# Shaping a nanobody against a DUF1580 protein

The surface this nanobody covers is a largely hydrophobic patch of helices, bordered by glutamates, a short loop and the C-terminal tail. It belongs to a DUF1580 domain-containing protein from Planctomycetota.

Target sequence: MLTVSPGDVLLPVPTAVEKAIGYRPHPTTCTRWTRHGVRGVKLETVVVGGRPRTTEAAVIAFVEAQTANADAPQSDI

Starting nanobody: QLQLVESGGGLVQAGGSMRLSCAASRNVYYSYVGWHRQAPGKQRELVAKIRRETPYYADSVKGRFTISRDNTKNTVYLQMNSLKVEDTAVYYCAARLPLGTEIYWGQGTQVTVSS

A model of the two together, with the target as the first chain:
């Protein structure tokens, strides 16, 4: 269930993702993240006017749930 | 999608200091952003990287180099102190966006350390 805090803005999923992490994912990726998730964690949304919406905070929480510990030595890049 | 532009390279005497900048075209705070270098005849190697506020350094530069950032400018810096001739290389900024598989590279900036 999407938690919306004061100051959050509900945005279309691709827009929220781009704003939060710097790129706009392909529509099929947005569907995968919201409907199927990654490693059992879905990107949370609400339906507003028949369309899925989310927040920057929700995108960040989703990304952080997937990201390896930032203090770990030696990772790709 | 993502553009990275390096600047700040040049010629410096051994023992000197130099700061490199990597300006990103988009927010990279939650991305891994790092510096790689390639000396003539050698493989490209990771020098330092940062995600959020957590840096990582290769053993060869620990204590001499500092990676930092200014998120208001989408810019990551590499402060290089106590430079040695063996630090001579082309320095590349690289980033991997969160949950992405592609690595974005800048065009590189030459750093030359003379004795």
């Amino acid at each position: 269930m999407l938690t919306v805090s004061p100051g959050d803005v509900l945005l279309p999923v691709p827009t929220a993702v781009e704003k939060a992490i710097g790129y706009r994912p392909h529509p099929t990726t947005c569907t995968r993240w919201t409907r199927h998730g990654v490693r059992g964690v879905k990107l949370e949304t609400v339906v507003v006017g028949g369309r899925p919406r989310t927040t920057e905070a929700a995108v960040i929480a989703f990304v952080e749930a997937q990201t390896a510990n930032a203090d770990a030595p030696q990772s790709d890049i | 999608q993502l553009q990275l532009v390096e600047s700040g390279g040049g010629l410096v005497q051994a023992g000197g200091s130099m700061r490199l900048s990597c300006a990103a075209s988009r927010n990279v705070y939650y991305s891994y952003v790092g510096w790689h270098r390639q000396a003539p005849g050698k493989q490209r190697e990771l020098v330092a990287k940062i995600r959020r506020e957590t840096p990582y350094y290769a053993d060869s530069v620990k204590g001499r180099f500092t990676i930092s950032r200014d998120n208001t400018k989408n810019t990551v810096y590499l402060q290089m102190n106590s430079l040695k001739v063996e630090d001579t290389a082309v320095y590349y900024c690289a980033a991997r966006l969160p949950l992405g598989t592609e690595i974005y590279w800048g065009q590189g900036t030459q750093v030359t350390v003379s004795s």

All structures and binding effects described here are computed, not measured. Numbering is sequential along each chain, not by an antibody scheme. Every mutation is in the binder, and each candidate is built on and compared with the best design so far.

## The target's tail and hydrophobic patch

What does Y32S do in CDR1?

Result: The modelled interface is essentially unchanged. Tyrosine rests against target I77, the last residue of the tail, while serine finds no lasting partner. That contact appears dispensable, and the starting design stays.

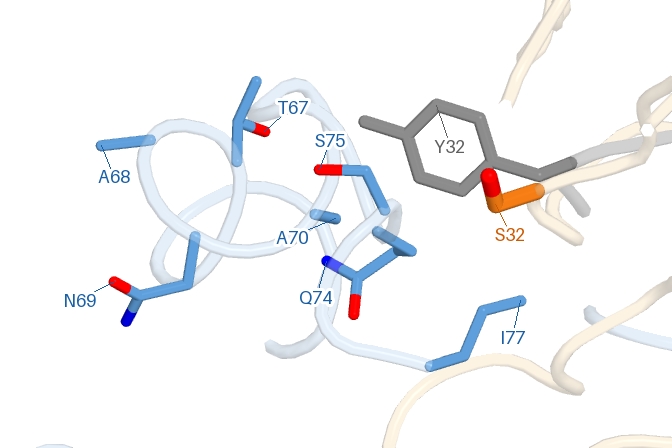
Y32S near target Q74, S75 and I77, with the old side chain gray, the new one orange and target residues blue. Here and below, any dashes link polar atoms that lie close in one sampled model; the description keeps to bonds found in a majority of the models.

How does G34W, also in CDR1, fare?

Result: The modelled interface deteriorates sharply, and the mutation is dropped. Glycine only grazes target I77, and with tryptophan the binder cannot be placed reliably. There may be too little room for so large a ring.

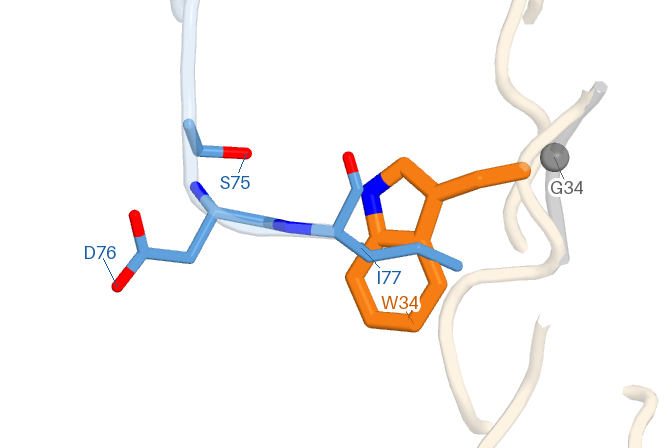
G34W overlaid on the earlier design's pose, with target S75, D76 and I77.

What happens with Y56T+P98L, in CDR2 and CDR3?

Result: The pair causes a large deterioration in the modelled interface and is discarded. Binder Y56 has no stable target contact, whereas P98 nestles against target I21 and V63 and makes a backbone hydrogen bond to Y23. The candidate has no dependable pose. Losing proline's rigid fit is the likelier cause, though neither mutation is tested alone.

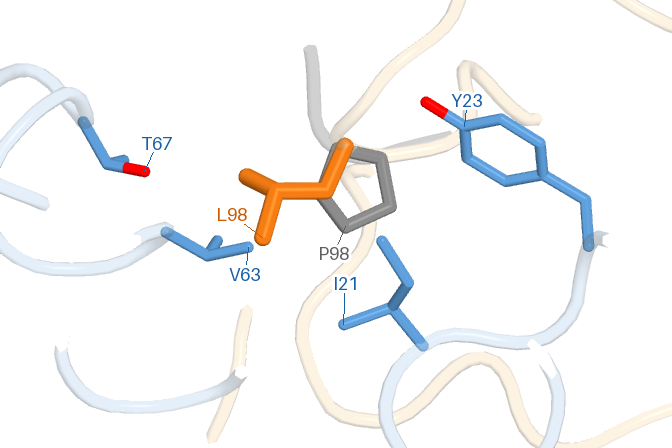
P98L overlaid on the earlier design's pose, with target I21, Y23 and V63.

What about Y32M+G34A in CDR1?

Result: The modelled interface improves, making this the best design so far. Methionine keeps tyrosine's contact with target I77, and alanine now packs there too, while framework H36 of the binder loses its contact. A methyl group plausibly fills a space too small for tryptophan, but this candidate alone cannot divide the credit.

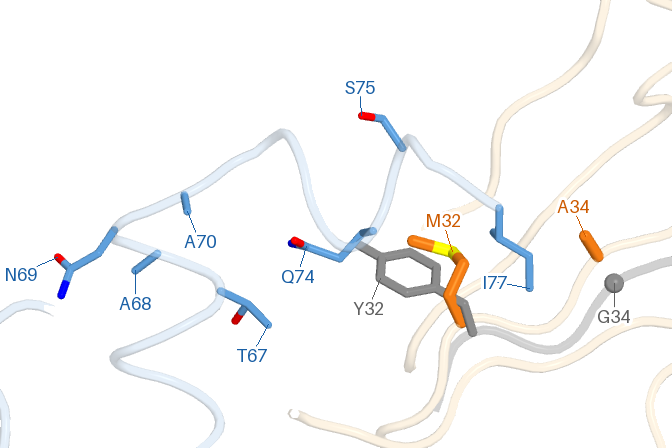
Y32M+G34A with target T67, Q74, S75 and I77.

Does M32Y+T101D, in CDR1 and CDR3, make a difference?

Result: The modelled interface holds level, and neither mutation is kept. Binder position 32 trades target I77 for Q74 and S75, while position 101 makes no steady contact as either residue. Binder Q1 also meets target Y23, and binder R96 meets target Q74, without net benefit.

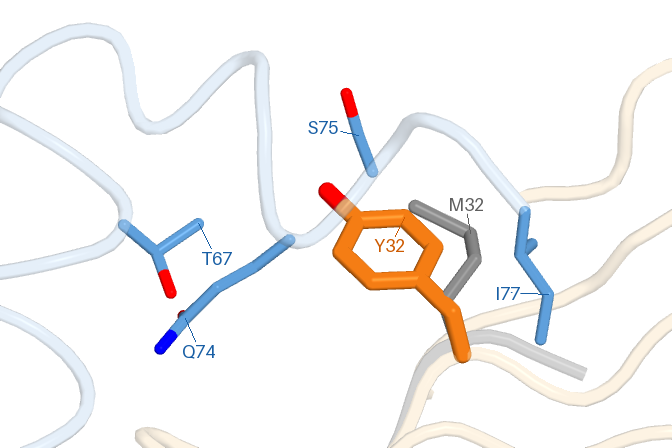
M32Y with target T67, Q74, S75 and I77.

## Target E64, Y23 and the tail

What is the effect of R52A in CDR2?

Result: The modelled interface deteriorates, so arginine stays. It lies against target E64 and forms a salt bridge with it. Alanine does neither, and neighbouring binder R51 loses its own bridge to E64. The two positive side chains seem to hold this glutamate together.

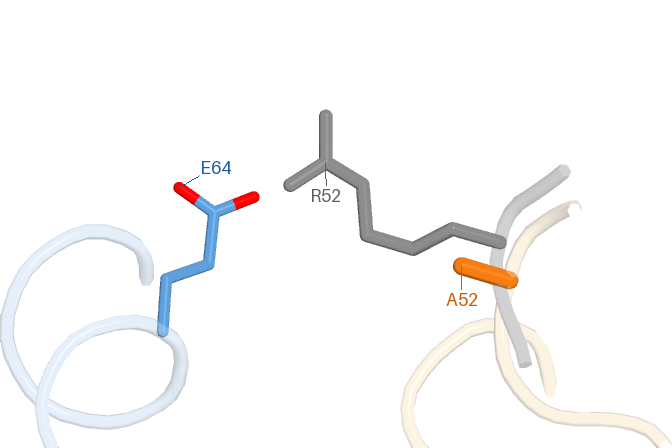
R52A beside target E64.

How does G100Q in CDR3 turn out?

Result: This mutation improves the modelled interface and is carried forward. Glycine scarcely reaches target Y23, whereas glutamine both packs against it and forms a hydrogen bond. Tyrosine offers a broad ring as well as polar atoms, and a longer side chain can probably make use of that surface.

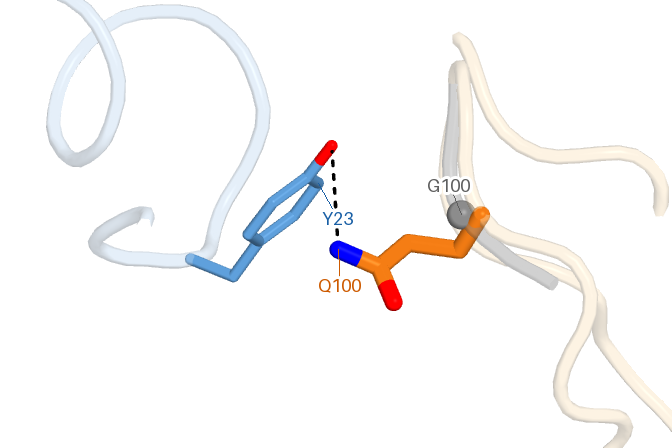
G100Q beside target Y23.

What does M32Y do on its own?

Result: There is no clear change in the modelled interface, and methionine stays. Tyrosine keeps target I77 and adds Q74 and S75. Binder K49 and A94 also reach I77, and binder R96 hydrogen-bonds to the backbone of target P73. Since undoing the methionine mutation costs little here, A34 probably explains the earlier paired gain.

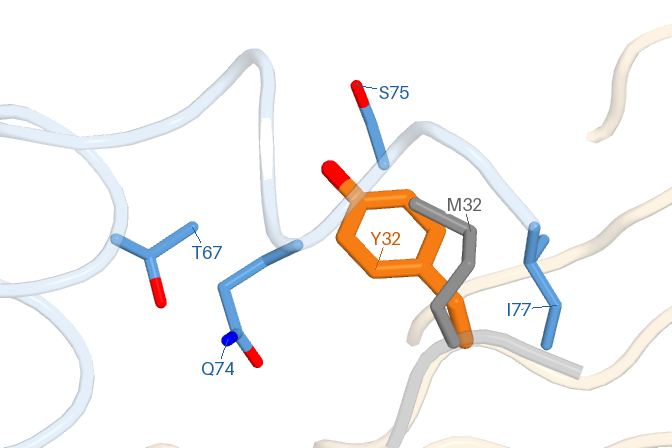
M32Y among target T67, Q74, S75 and I77.

What follows from R51Q in CDR2?

Result: The modelled interface deteriorates greatly, and the candidate is set aside. Arginine forms a salt bridge with target E64 and leans on T67. The shorter, neutral glutamine merely brushes T67, so losing the hold on E64 is a likely explanation.

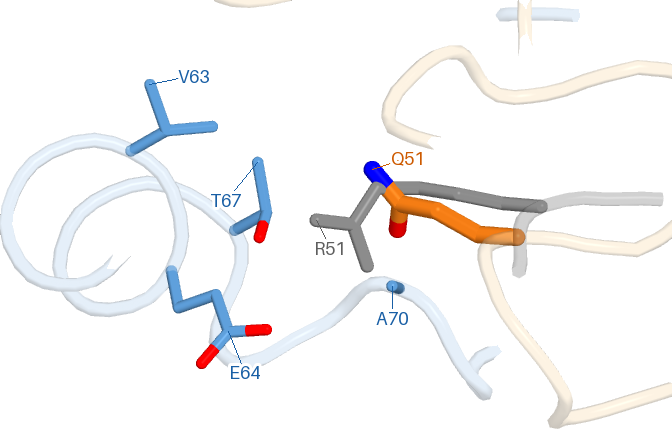
R51Q with target V63, E64, T67 and A70.

How does Q100L in CDR3 compare?

Result: The modelled interface is much the same, and glutamine remains. Leucine gives up the hydrogen bond to target Y23 but still lies against it. This suggests that covering the tyrosine matters more than bonding to it.

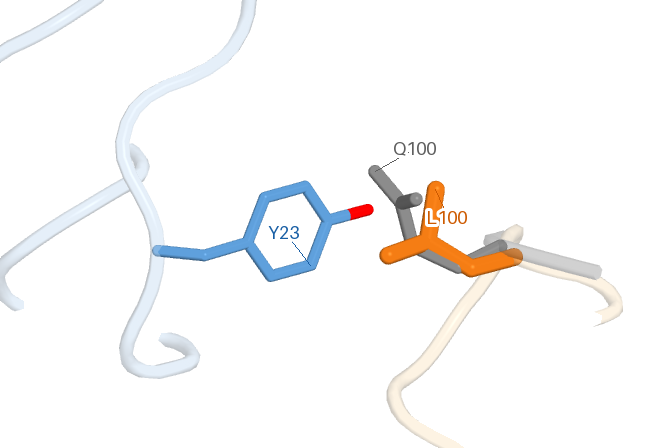
Q100L beside target Y23.

What comes of R51Y+L97Q, in CDR2 and CDR3?

Result: Together they leave the modelled interface about where it was, and neither is adopted. Tyrosine replaces the salt bridge to target E64 with a hydrogen bond and loses the T67 contact. Glutamine, like leucine, sits against target Y23. Set beside R51Q, this suggests that position 51 can do without a charge if it still engages E64, although the second mutation clouds the comparison.

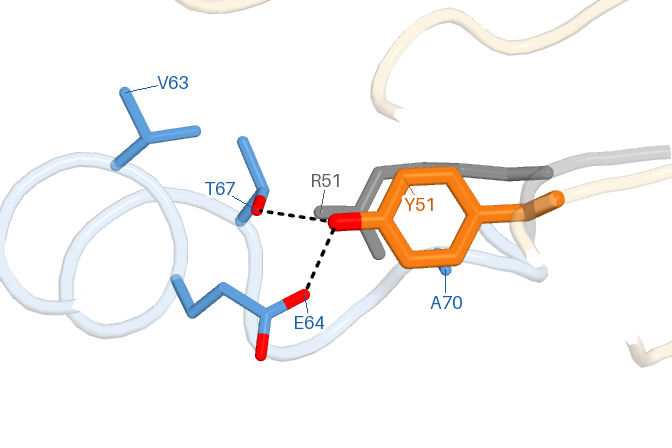
R51Y with target V63, E64, T67 and A70.

## The turn at target G22 and the neighbouring helices

Does R26K in CDR1 change anything?

Result: The modelled interface barely shifts, so arginine is retained. In the best design so far, arginine touches target G22 and hydrogen-bonds to its backbone. Lysine still touches G22 but forms a salt bridge with target E18 instead. Either long, positive side chain seems to suit this edge.

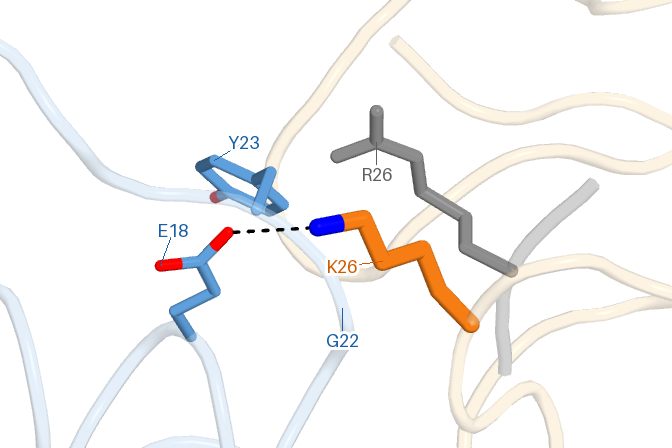
R26K with target E18, G22 and Y23.

What does Y30I+R96L do, in CDR1 and CDR3?

Result: A steep deterioration of the modelled interface rules out the pair. Binder Y30 spans target I21, I60 and E64, while binder R96 forms a salt bridge with target D76. The candidate's placement is too uncertain to show new contacts. Losing the broad ring, the charge pair or both could be responsible.

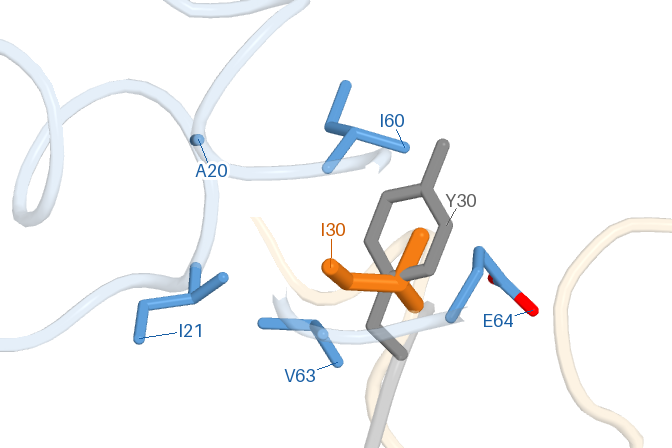
Y30I with target I21, I60, V63 and E64.

How does L97F in CDR3 fare?

Result: With phenylalanine the modelled interface improves, giving a new best design so far. Leucine contacts target Y23, while the ring covers both G22 and Y23. Elsewhere, binder A94 gains contact with target I77, and binder R26 stops packing against G22. A flat ring may fit well over glycine, which leaves the backbone accessible.

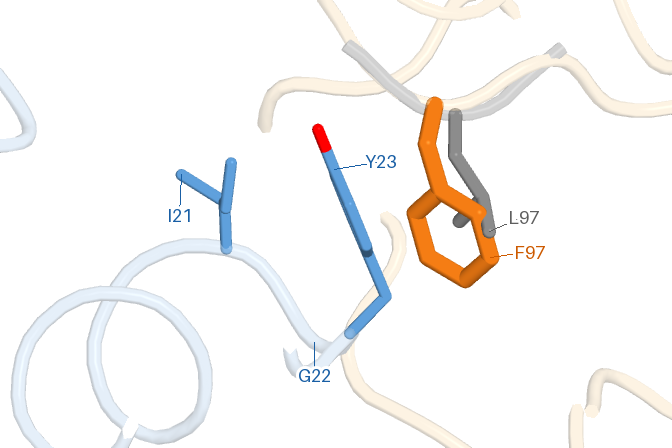
L97F with target I21, G22 and Y23.

What about R52K in CDR2?

Result: The modelled interface holds steady, and arginine stays. Lysine preserves both the packing and the salt bridge with target E64, and binder R96 gains a hydrogen bond to the backbone of target D76. Taken with R52A, this points to a need for length and positive charge.

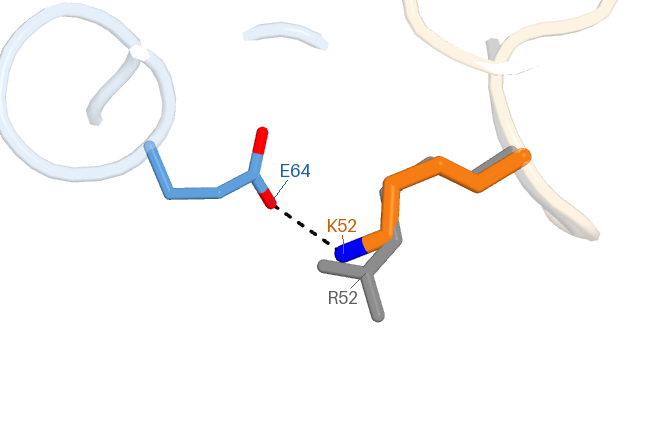
R52K beside target E64.

What happens with R26L+N27D in CDR1?

Result: The modelled interface deteriorates severely, and both mutations are rejected. Leucine loses arginine's salt bridge to target E18 and only skims G22. Aspartate loses asparagine's hydrogen bond to the backbone of target A20 and hardly meets I21 and G22. Its side chain cannot donate that bond and may be repelled by E18, but the two mutations' shares are unknown.

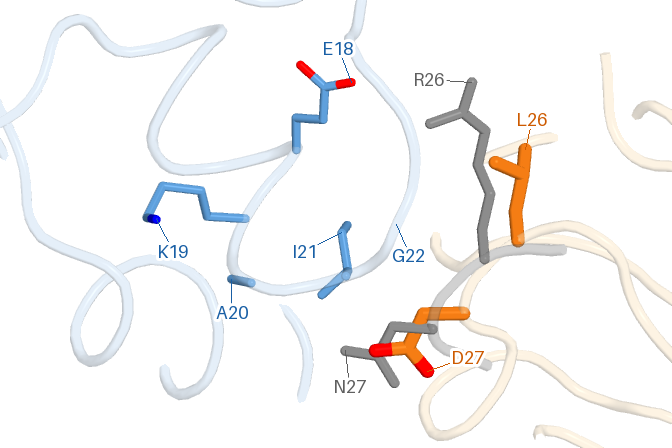
R26L+N27D with target E18, A20, I21 and G22.

## The whole interface

The best design overall carries Y32M+G34A+L97F+G100Q. Its modelled interface is greatly improved over the start and is predicted with confidence.

Final nanobody: QLQLVESGGGLVQAGGSMRLSCAASRNVYYSMVAWHRQAPGKQRELVAKIRRETPYYADSVKGRFTISRDNTKNTVYLQMNSLKVEDTAVYYCAARFPLQTEIYWGQGTQVTVSS

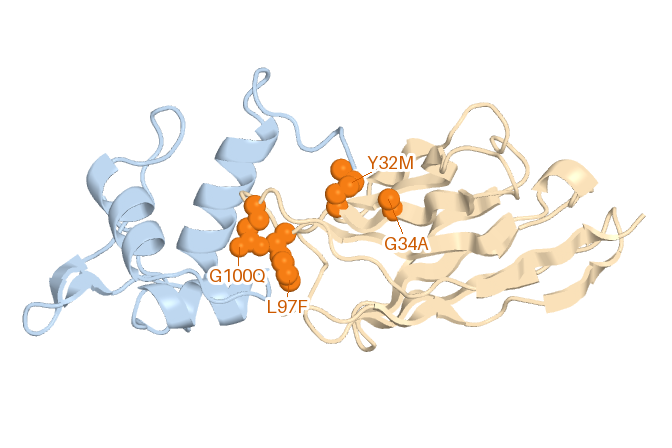
The final complex, with the target pale blue, the binder pale orange and side chains that differ from the start as orange spheres.

The predictions favor a binder that covers the hydrophobic patch and the adjoining loop. Binder Y30 and P98 lie over target I21, I60 and V63, and binder L99, never mutated, meets target W33, F62 and Q66. Around target G22 and Y23, they favor an aromatic ring at binder position 97 and a side chain long enough to pack at 100, such as glutamine or leucine.

At the acidic borders, they favor arginine or lysine at binder positions 26 and 52, a hydrogen-bond donor at 27, and a residue at 51 that can bond to target E64. Beside target I77, alanine appears to suit binder position 34, while position 32 is tolerant.

The predictions argue against great bulk at binder position 34 and against letting go of target E64. They also counsel caution in replacing binder P98, Y30, R96 or N27, or removing the charge at 26, although that evidence comes only from paired mutations.